A tryptophan stands out among the many charged and polar residues at this site on a DUF4160 domain-containing protein from Chromatiaceae. The binder is an antibody Fv. All structures here are computed, and so is every verdict on whether a mutation strengthens, weakens or maintains binding.

Target sequence: MPEICRFYGIVIRMYLIDREHPPPHIHIKYSDYQAVMELENLNLIDGHLPRKCRQLVREWAELHQDELTDMWKTQHFHPIQPLE

Starting design: VH: QVQLQQSDAELVKPGASVKISCKASGYTSTAFRIHWVKQKPEQGLEWIGYIIPLIGTTKYNEKFKGKATLTADKSSSTAYMQLNSLTSEDSAVYFCKMWSEDYWGQGTTLTVSS VL: DIVMTQSQKFMSTSLGNRVSVTCKASQNIMYFLAWFQQKPGQSPKTLIYSASRRLSGVPDRFTGSGSGTDFTLTINNVQSEDLAEYFCQQRFSSPYTFGGGTKLEIK

The predicted pose of the binder on its target:
């Protein structure tokens, strides 16, 4: 499961595509928290994050949504620029 | 409550330009995408493009390049769409839409008439 | 451009029935499909995204299914407030194109 970004102690990874009906998504780890965010509407579909952490991840994902979606579609993983 | 408020209806002459606004309020993110959609009664819906107001990044449906110009004022959370060289084919209702929050503006009716 | 086809322009049904609105993509769009409802004189409202995920506040009687090229919006137990036009939109590749719409009438 490749790490695609890291910033402010937040680690973001993308799974290889599963043949079952998953929405396109990313995995987030921060401290002892873990969550799954779907890429189309950027809602958490599993897990929990502190409010500020969720806001930072959503902001980052908004800025890179096309790149994240393309990465999911192609399964060609690369690092994405972190939130500044 | 997230809300997208669009500017009022416009009646303009052919060849003119118009600038439609879309003000976002009630959301928690500073990075959001505003999409623009054209609706004509018997021709359905067409996606025009989007802008990310925070950084000014745009993407256009190739069909609308040269017709539409998307800009934004991040300090007021307002996106703008300018339509140039207007013809009767541009008469439509134009919607702004926040994709990630999935909210639609109320629509702005543009009537191009001589 | 990816062409989205809704083969039924009009559908008529009775209260309590089940109806299915279909949408076909000209190429594989995976799960990148949204469904919208537009009532007369109103802005569209999103019902479903990612083919099958209902937005918060959308009644359970709306379900989305399908993947690849063939998609279905199913409305169970049709209510009078479901009188509307229904559109699909692919969100796979720019330009993000819409289907032509299906008008649902309640007799």
């Amino acid at each position: 499961m490749p790490e695609i970004c890291r910033f402010y102690g937040i680690v973001i990874r993308m799974y290889l595509i599963d043949r079952e009906h998953p929405p396109p998504h990313i995995h987030i780890k921060y401290s002892d928290y873990q969550a799954v965010m779907e890429l189309e509407n950027l809602n958490l579909i599993d897990g929990h994050l502190p409010r500020k952490c969720r806001q930072l991840v959503r902001e980052w994902a908004e800025l890179h949504q096309d790149e994240l979606t393309d990465m999911w579609k192609t399964q060609h993983f690369h690092p994405i620029q972190p939130l500044e | 409550q997230v809300q997208l408020q669009q500017s009022d209806a416009e009646l303009v002459k052919p060849g003119a330009s118009v600038k439609i606004s879309c003000k976002a309020s009630g959301y928690t993110s500073t990075a959001f995408r505003i999409h623009w959609v054209k609706q004509k009664p018997e021709q359905g819906l067409e996606w025009i493009g989007y802008i990310i107001p925070l950084i000014g990044t745009t993407k256009y449906n190739e069909k609308f390049k040269g017709k539409a110009t998307l800009t934004a004022d991040k300090s007021s959370s307002t996106a703008y769409m300018q339509l140039n060289s207007l013809t009767s084919e541009d008469s439509a209702v134009y919607f702004c839409k926040m994709w990630s929050e999935d909210y639609w503006g109320q629509g702005t009716t543009l009537t191009v008439s001589s | 451009d990816i062409v989205m086809t809704q083969s039924q322009k009009f559908m008529s049904t009775s209260l309590g029935n089940r109806v299915s609105v279909t949408c076909k993509a000209s190429q594989n769009i995976m799960y990148f499909l949204a469904w919208f409802q537009q009532k007369p004189g109103q802005s569209p409202k999103t019902l479903i995204y990612s083919a099958s995920r209902r937005l918060s506040g959308v009644p359970d009687r709306f379900t989305g299914s399908g993947s690849g090229t063939d998609f279905t919006l199913t409305i169970n137990n049709v209510q009078s407030e479901d009188l509307a036009e229904y559109f699909c939109q692919q969100r796979f590749s720019s330009p993000y194109t819409f289907g032509g719409g299906t008008k649902l009438e309640i007799k």

Binder residues carry the label VH or VL, and residues without one belong to the target. Numbering runs sequentially along each chain. Each round mutates the running best, initially the starting design, and is compared with it.

## Round 1

What happens when CDR-H1 receives VH A31->R and VH R33->P?

Result: The pair is predicted to be very harmful. VH A31 normally rests against E59 and L63, while VH R33 hydrogen-bonds to the E62 backbone and forms a salt bridge with D66. The variant cannot be placed reliably, but proline could supply neither bond.

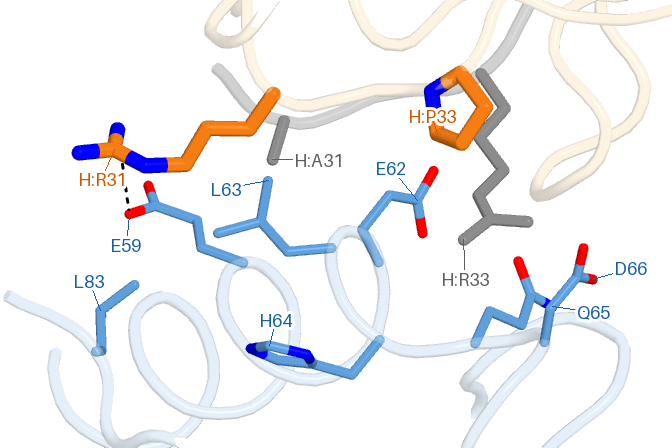
VH A31->R and VH R33->P near E59, E62, L63 and D66, with old side chains gray, new ones orange and target residues blue. Here and below, any dashes link polar atoms that lie close in one sampled model; the text goes by what most predictions agree on, which may be fewer bonds.

## Round 2

How do VH E101->Q in CDR-H3 and VL Y31->N in CDR-L1 affect binding?

Result: The modelled interaction gets much weaker, leaving no dependable structure. Glutamine lacks the charge that pairs VH E101 with R58, and asparagine lacks the ring that VL Y31 lays against H21. Either loss could matter.

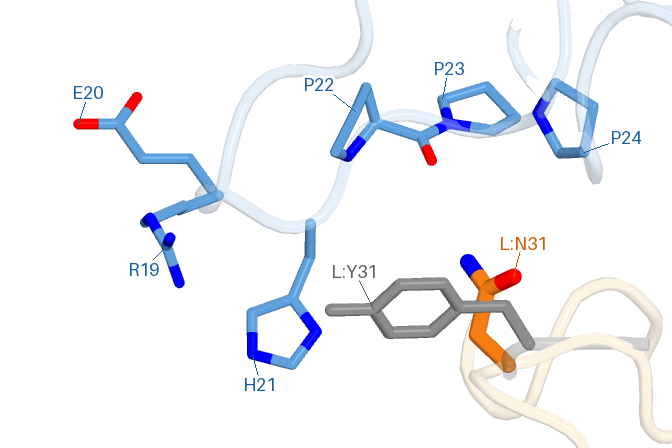
VL Y31->N near H21 and P22, with the variant overlaid on the earlier design's pose.

## Round 3

What follows from VL Y49->D in the framework and VL F92->E in CDR-L3?

Result: The predicted effect is strongly negative. VL Y49 lies against E38, E40 and N41, and VL F92 against K73. The new arrangement is uncertain, but two rings are gone, and aspartate may be repelled by the glutamates.

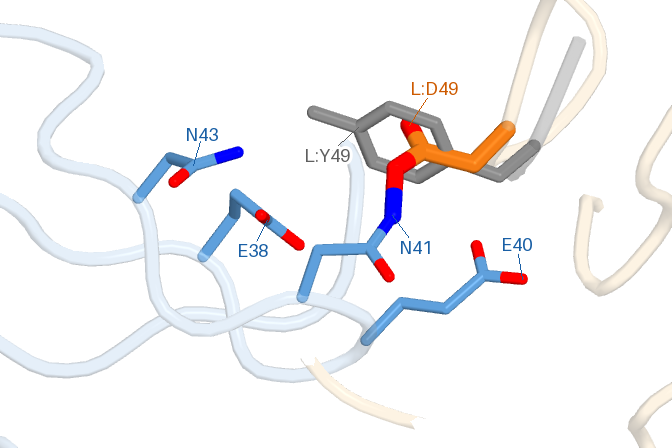
VL Y49->D near E38, E40 and N41.

## Round 4

How does the binder fare with VH S100->H and VL R91->P, one in each CDR3?

Result: It is predicted to bind far worse, with no trustworthy pose. VH S100 hydrogen-bonds to E62, and VL R91 makes a salt bridge with E40. Proline cannot keep that bridge and may distort its loop, though histidine could share the blame.

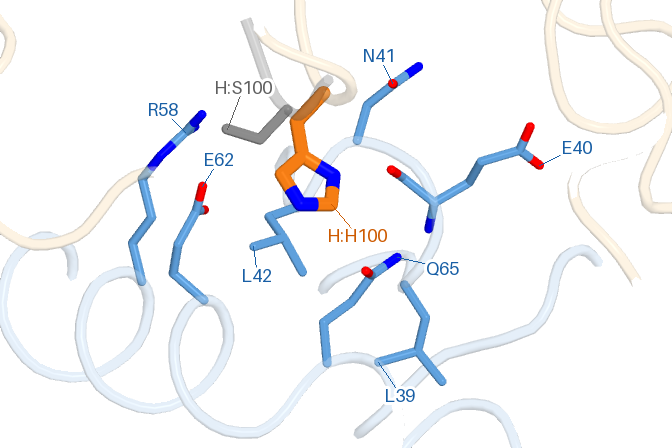
VH S100->H near N41, L42 and E62.

## Round 5

What does VH I52->Y do in CDR-H2?

Result: This mutation alone is predicted to be very harmful. The isoleucine only grazes E62 and L63, so lost contacts explain little. Tyrosine may be too bulky, but the modelled complex is too uncertain to confirm that.

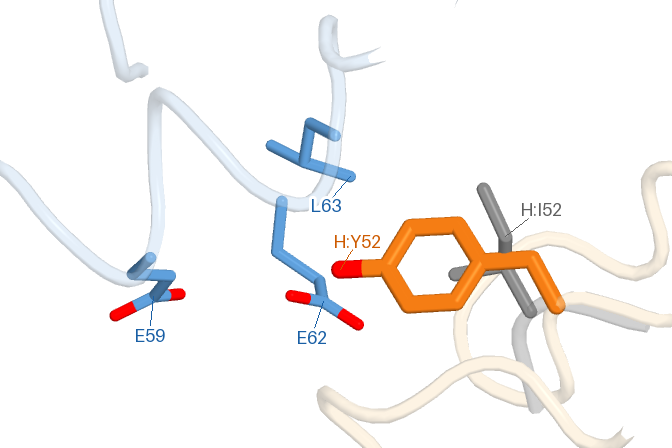
VH I52->Y near E59, E62 and L63.

## Round 6

What comes of VH W99->N in CDR-H3 with VL R53->T in CDR-L2?

Result: The pair is predicted to be harmless but no improvement, and is not kept. VH N99 hydrogen-bonds to Q65, whereas the tryptophan only brushes E40 and N41. VL T53 gives up most of arginine's contact with P23 and I45, so gain and loss may cancel.

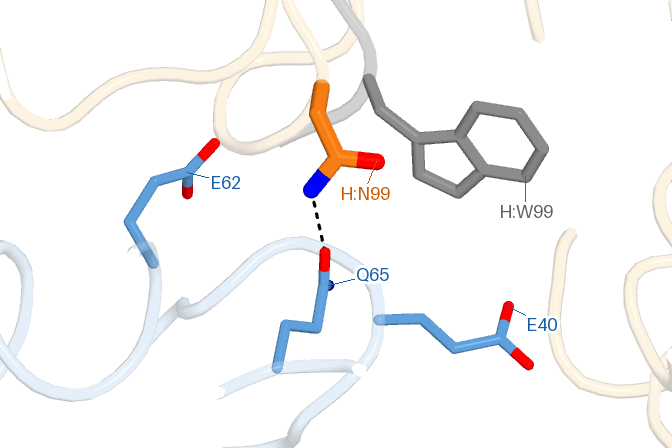
VH W99->N near E40, E62 and Q65.

## Round 7

How does VL S94->Y in CDR-L3 change the interaction?

Result: The modelled interaction gets stronger, and this variant becomes the running best. Serine makes no lasting contact, but tyrosine reaches D66, lying against it and hydrogen-bonding to it. That apparently outweighs the loss of the salt bridge between VH K59 and D66.

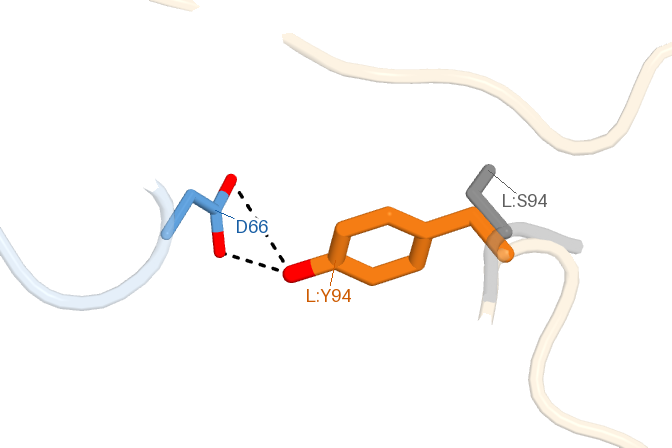
VL S94->Y beside D66.

## Round 8

What is the effect of VH I55->V in CDR-H2 together with VH W99->N?

Result: The pair is predicted to be helpful, and both mutations join the running best. VH V55 settles against L63, which the isoleucine was no longer touching steadily, and VH I52 closes in too. VH N99 replaces tryptophan's faint contacts with hydrogen bonds to E62 and Q65. Both changes suit their neighbours, but neither is tested alone.

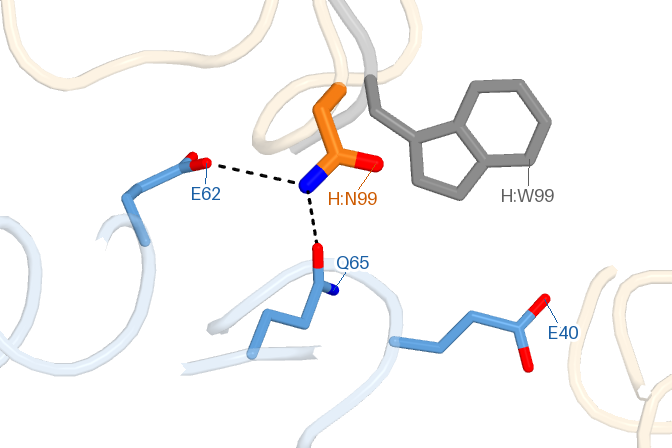
VH W99->N near E40, E62 and Q65.

## Round 9

What do VH S29->Y and VL Y31->Q, one in each CDR1, bring?

Result: Predicted binding stays about level, and neither is kept. VH Y29 spreads across Q55, R58 and E59, which serine hardly reaches. VL Q31 trades ring contact with P22 for a hydrogen bond to its backbone and contact with P24, while VL M30 leaves W72. The added contacts yield no clear net gain.

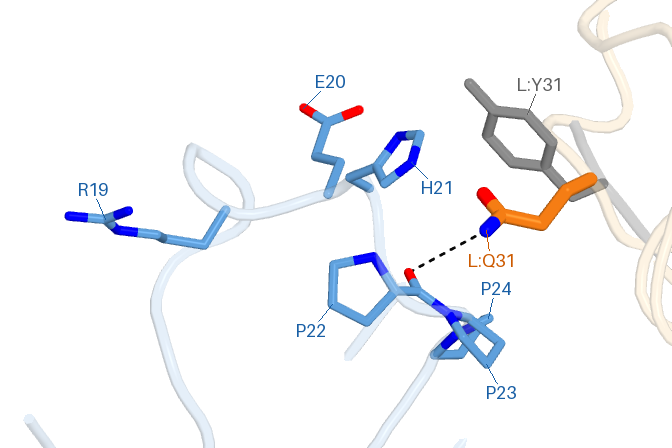
VL Y31->Q near P22 and P24.

## Round 10

How does the design respond to VH N99->G and VL Y49->K?

Result: The predicted effect is strongly negative. Glycine forfeits the hydrogen bonds to E62 and Q65. VL K49 touches E40 and hydrogen-bonds to N41, but loses tyrosine's hold on E38. Despite the nearby acids, it forms no salt bridge.

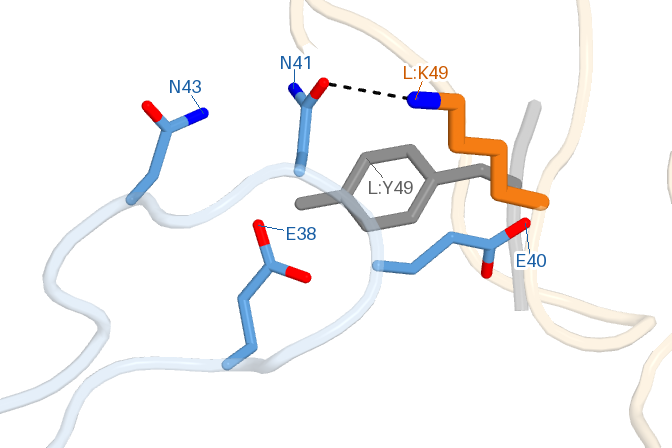
VL Y49->K near E38, E40 and N41.

## Round 11

What does the extra methyl group of VL S50->T do in CDR-L2?

Result: The variant is predicted to bind worse. Threonine keeps the hydrogen bond to E40, adds a backbone one and touches P23. However, VL Y31 shifts from P22 to H21 and VL M30 loses W72, suggesting that the methyl disturbs the neighbouring loop's fit.

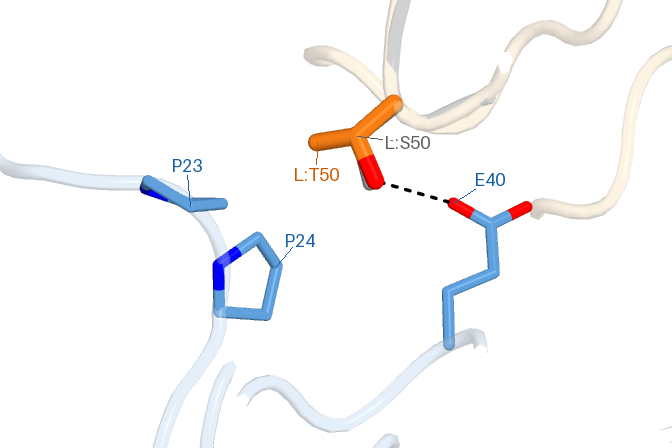
VL S50->T near P23, P24 and E40.

## Round 12

What happens with VH S100->Y and VL Y49->F?

Result: The predicted effect is positive, and both enter the running best. VH Y100 exchanges serine's hydrogen bond to E62 for contact with R58, whose flat charged group suits an aromatic partner. VL F49 loses the hydrogen bond to E38 but still covers E38, E40 and N41, and adds P23. VL Y31 also gains a hydrogen bond to W72. The credit cannot be divided between the mutations.

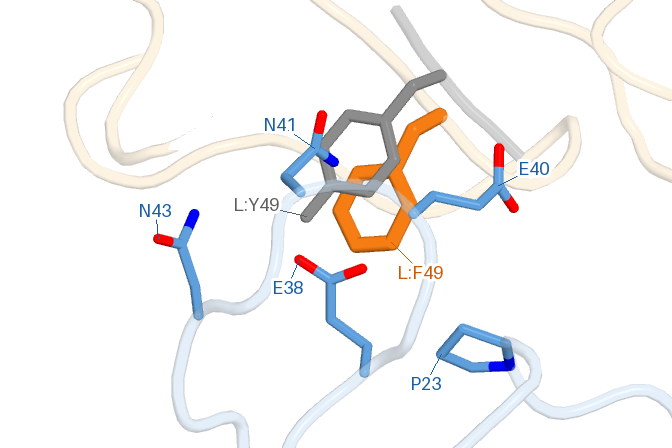
VL Y49->F near P23, E38, E40 and N41.

## Round 13

Where do VH Y50->W in CDR-H2 and VL F49->N lead?

Result: The modelled interaction gets weaker. VH W50 lacks the hydroxyl that bonds to D66, and VL N49 barely reaches the surface that phenylalanine covers. The salt bridge from VL R91 to E40 also disappears.

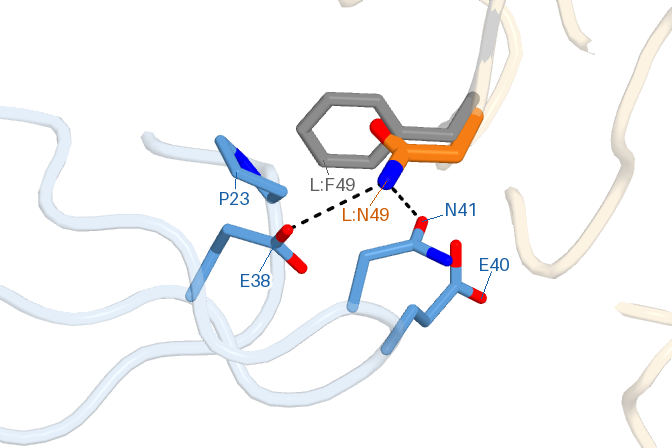
VL F49->N near P23, E38, E40 and N41.

## Round 14

What does VL Y31->R do on its own?

Result: It is predicted to be harmful. Tyrosine leans on P24 and hydrogen-bonds to W72, while arginine touches H21 instead. VL S50 also loses its bond to E40. The flexible side chain seems to fit this spot less well.

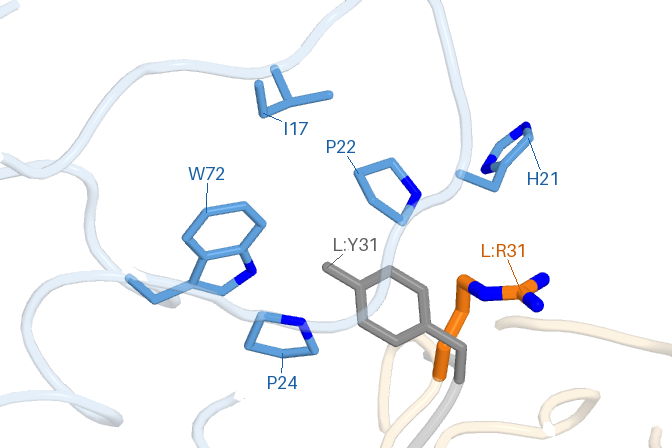
VL Y31->R near H21, P24 and W72.

## Round 15

How do VH A31->H and VL Y31->W perform together?

Result: This variant is predicted to bind worse. VH H31 loses alanine's contacts with E59 and L63, and nearby VH Y27 lets go of Q55. VL W31 lies against R19 and E20 instead of P24 and W72. Both larger side chains may be too big for the original niches.

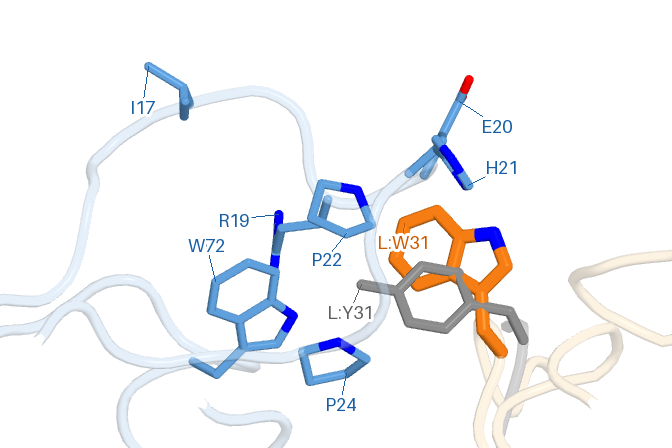
VL Y31->W near R19, E20, P24 and W72.

## Round 16

What is the consequence of VH R33->Q?

Result: The modelled interaction gets far weaker, and no reliable placement emerges. VH R33 ties together E62, Q65 and D66. Glutamine can hydrogen-bond but, like proline earlier, cannot form the salt bridge to D66, which suggests that arginine's charge and reach matter.

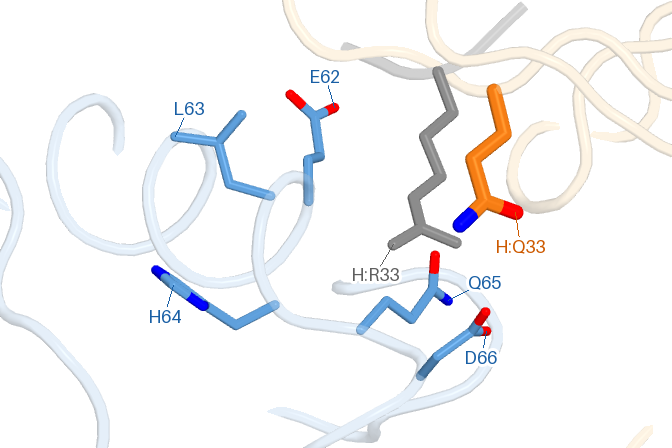
VH R33->Q near E62, Q65 and D66.

## Round 17

What results from VH Y27->R in CDR-H1 with VL Y31->D?

Result: The predicted effect is negative. VH Y27 lies along R51 and hydrogen-bonds to Q55, whereas arginine brings a like charge close to R51. VL D31 abandons P24 and W72 and only skims H21. Both changes plausibly contribute.

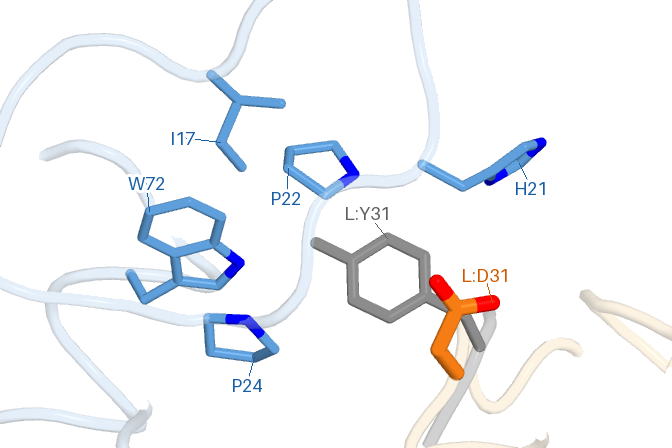
VL Y31->D near H21, P24 and W72.

## The design and its target

The overall best comes from round 12 and is predicted to bind far better than the start. It carries VH I55->V, VH W99->N, VH S100->Y, VL Y49->F and VL S94->Y.

Final design: VH: QVQLQQSDAELVKPGASVKISCKASGYTSTAFRIHWVKQKPEQGLEWIGYIIPLVGTTKYNEKFKGKATLTADKSSSTAYMQLNSLTSEDSAVYFCKMNYEDYWGQGTTLTVSS VL: DIVMTQSQKFMSTSLGNRVSVTCKASQNIMYFLAWFQQKPGQSPKTLIFSASRRLSGVPDRFTGSGSGTDFTLTINNVQSEDLAEYFCQQRFSYPYTFGGGTKLEIK

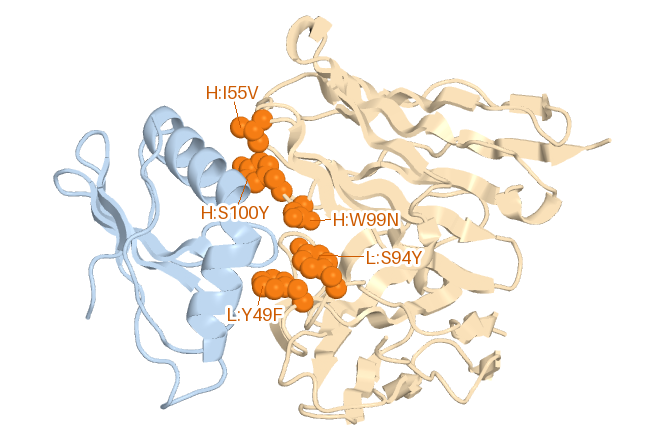
The whole final complex, with the target pale blue, the binder pale orange and side chains that differ from the start as orange spheres.

Along the helical stretch from E62 to D66, the predictions favor arginine at VH 33 and tyrosine at VL 94, each supported by a single mutation, with VH Y50 also bonding to D66. Around L63 they favor compact nonpolar residues: VH A31, VH I52 and VH V55. VH N99 and VH Y100 belong to favorable pairs, offering a small polar group and a ring against R58.

Around E38, E40 and N41, the favored arrangement is a ring at VL 49, serine at VL 50 and arginine at VL 91. VL Y31 suits P24 and W72, though glutamine is tolerated in one pairing, and VL F32 and VL F92 cover K73.

The predictions argue against extra bulk at VH 52 or VL 50, removing the arginine at VH 33, and arginine at VL 31. Less firmly, since the evidence comes from paired mutations, they discourage prolines in place of salt-bridging arginines, charged or small polar residues at VL 49, and a positive charge facing R51.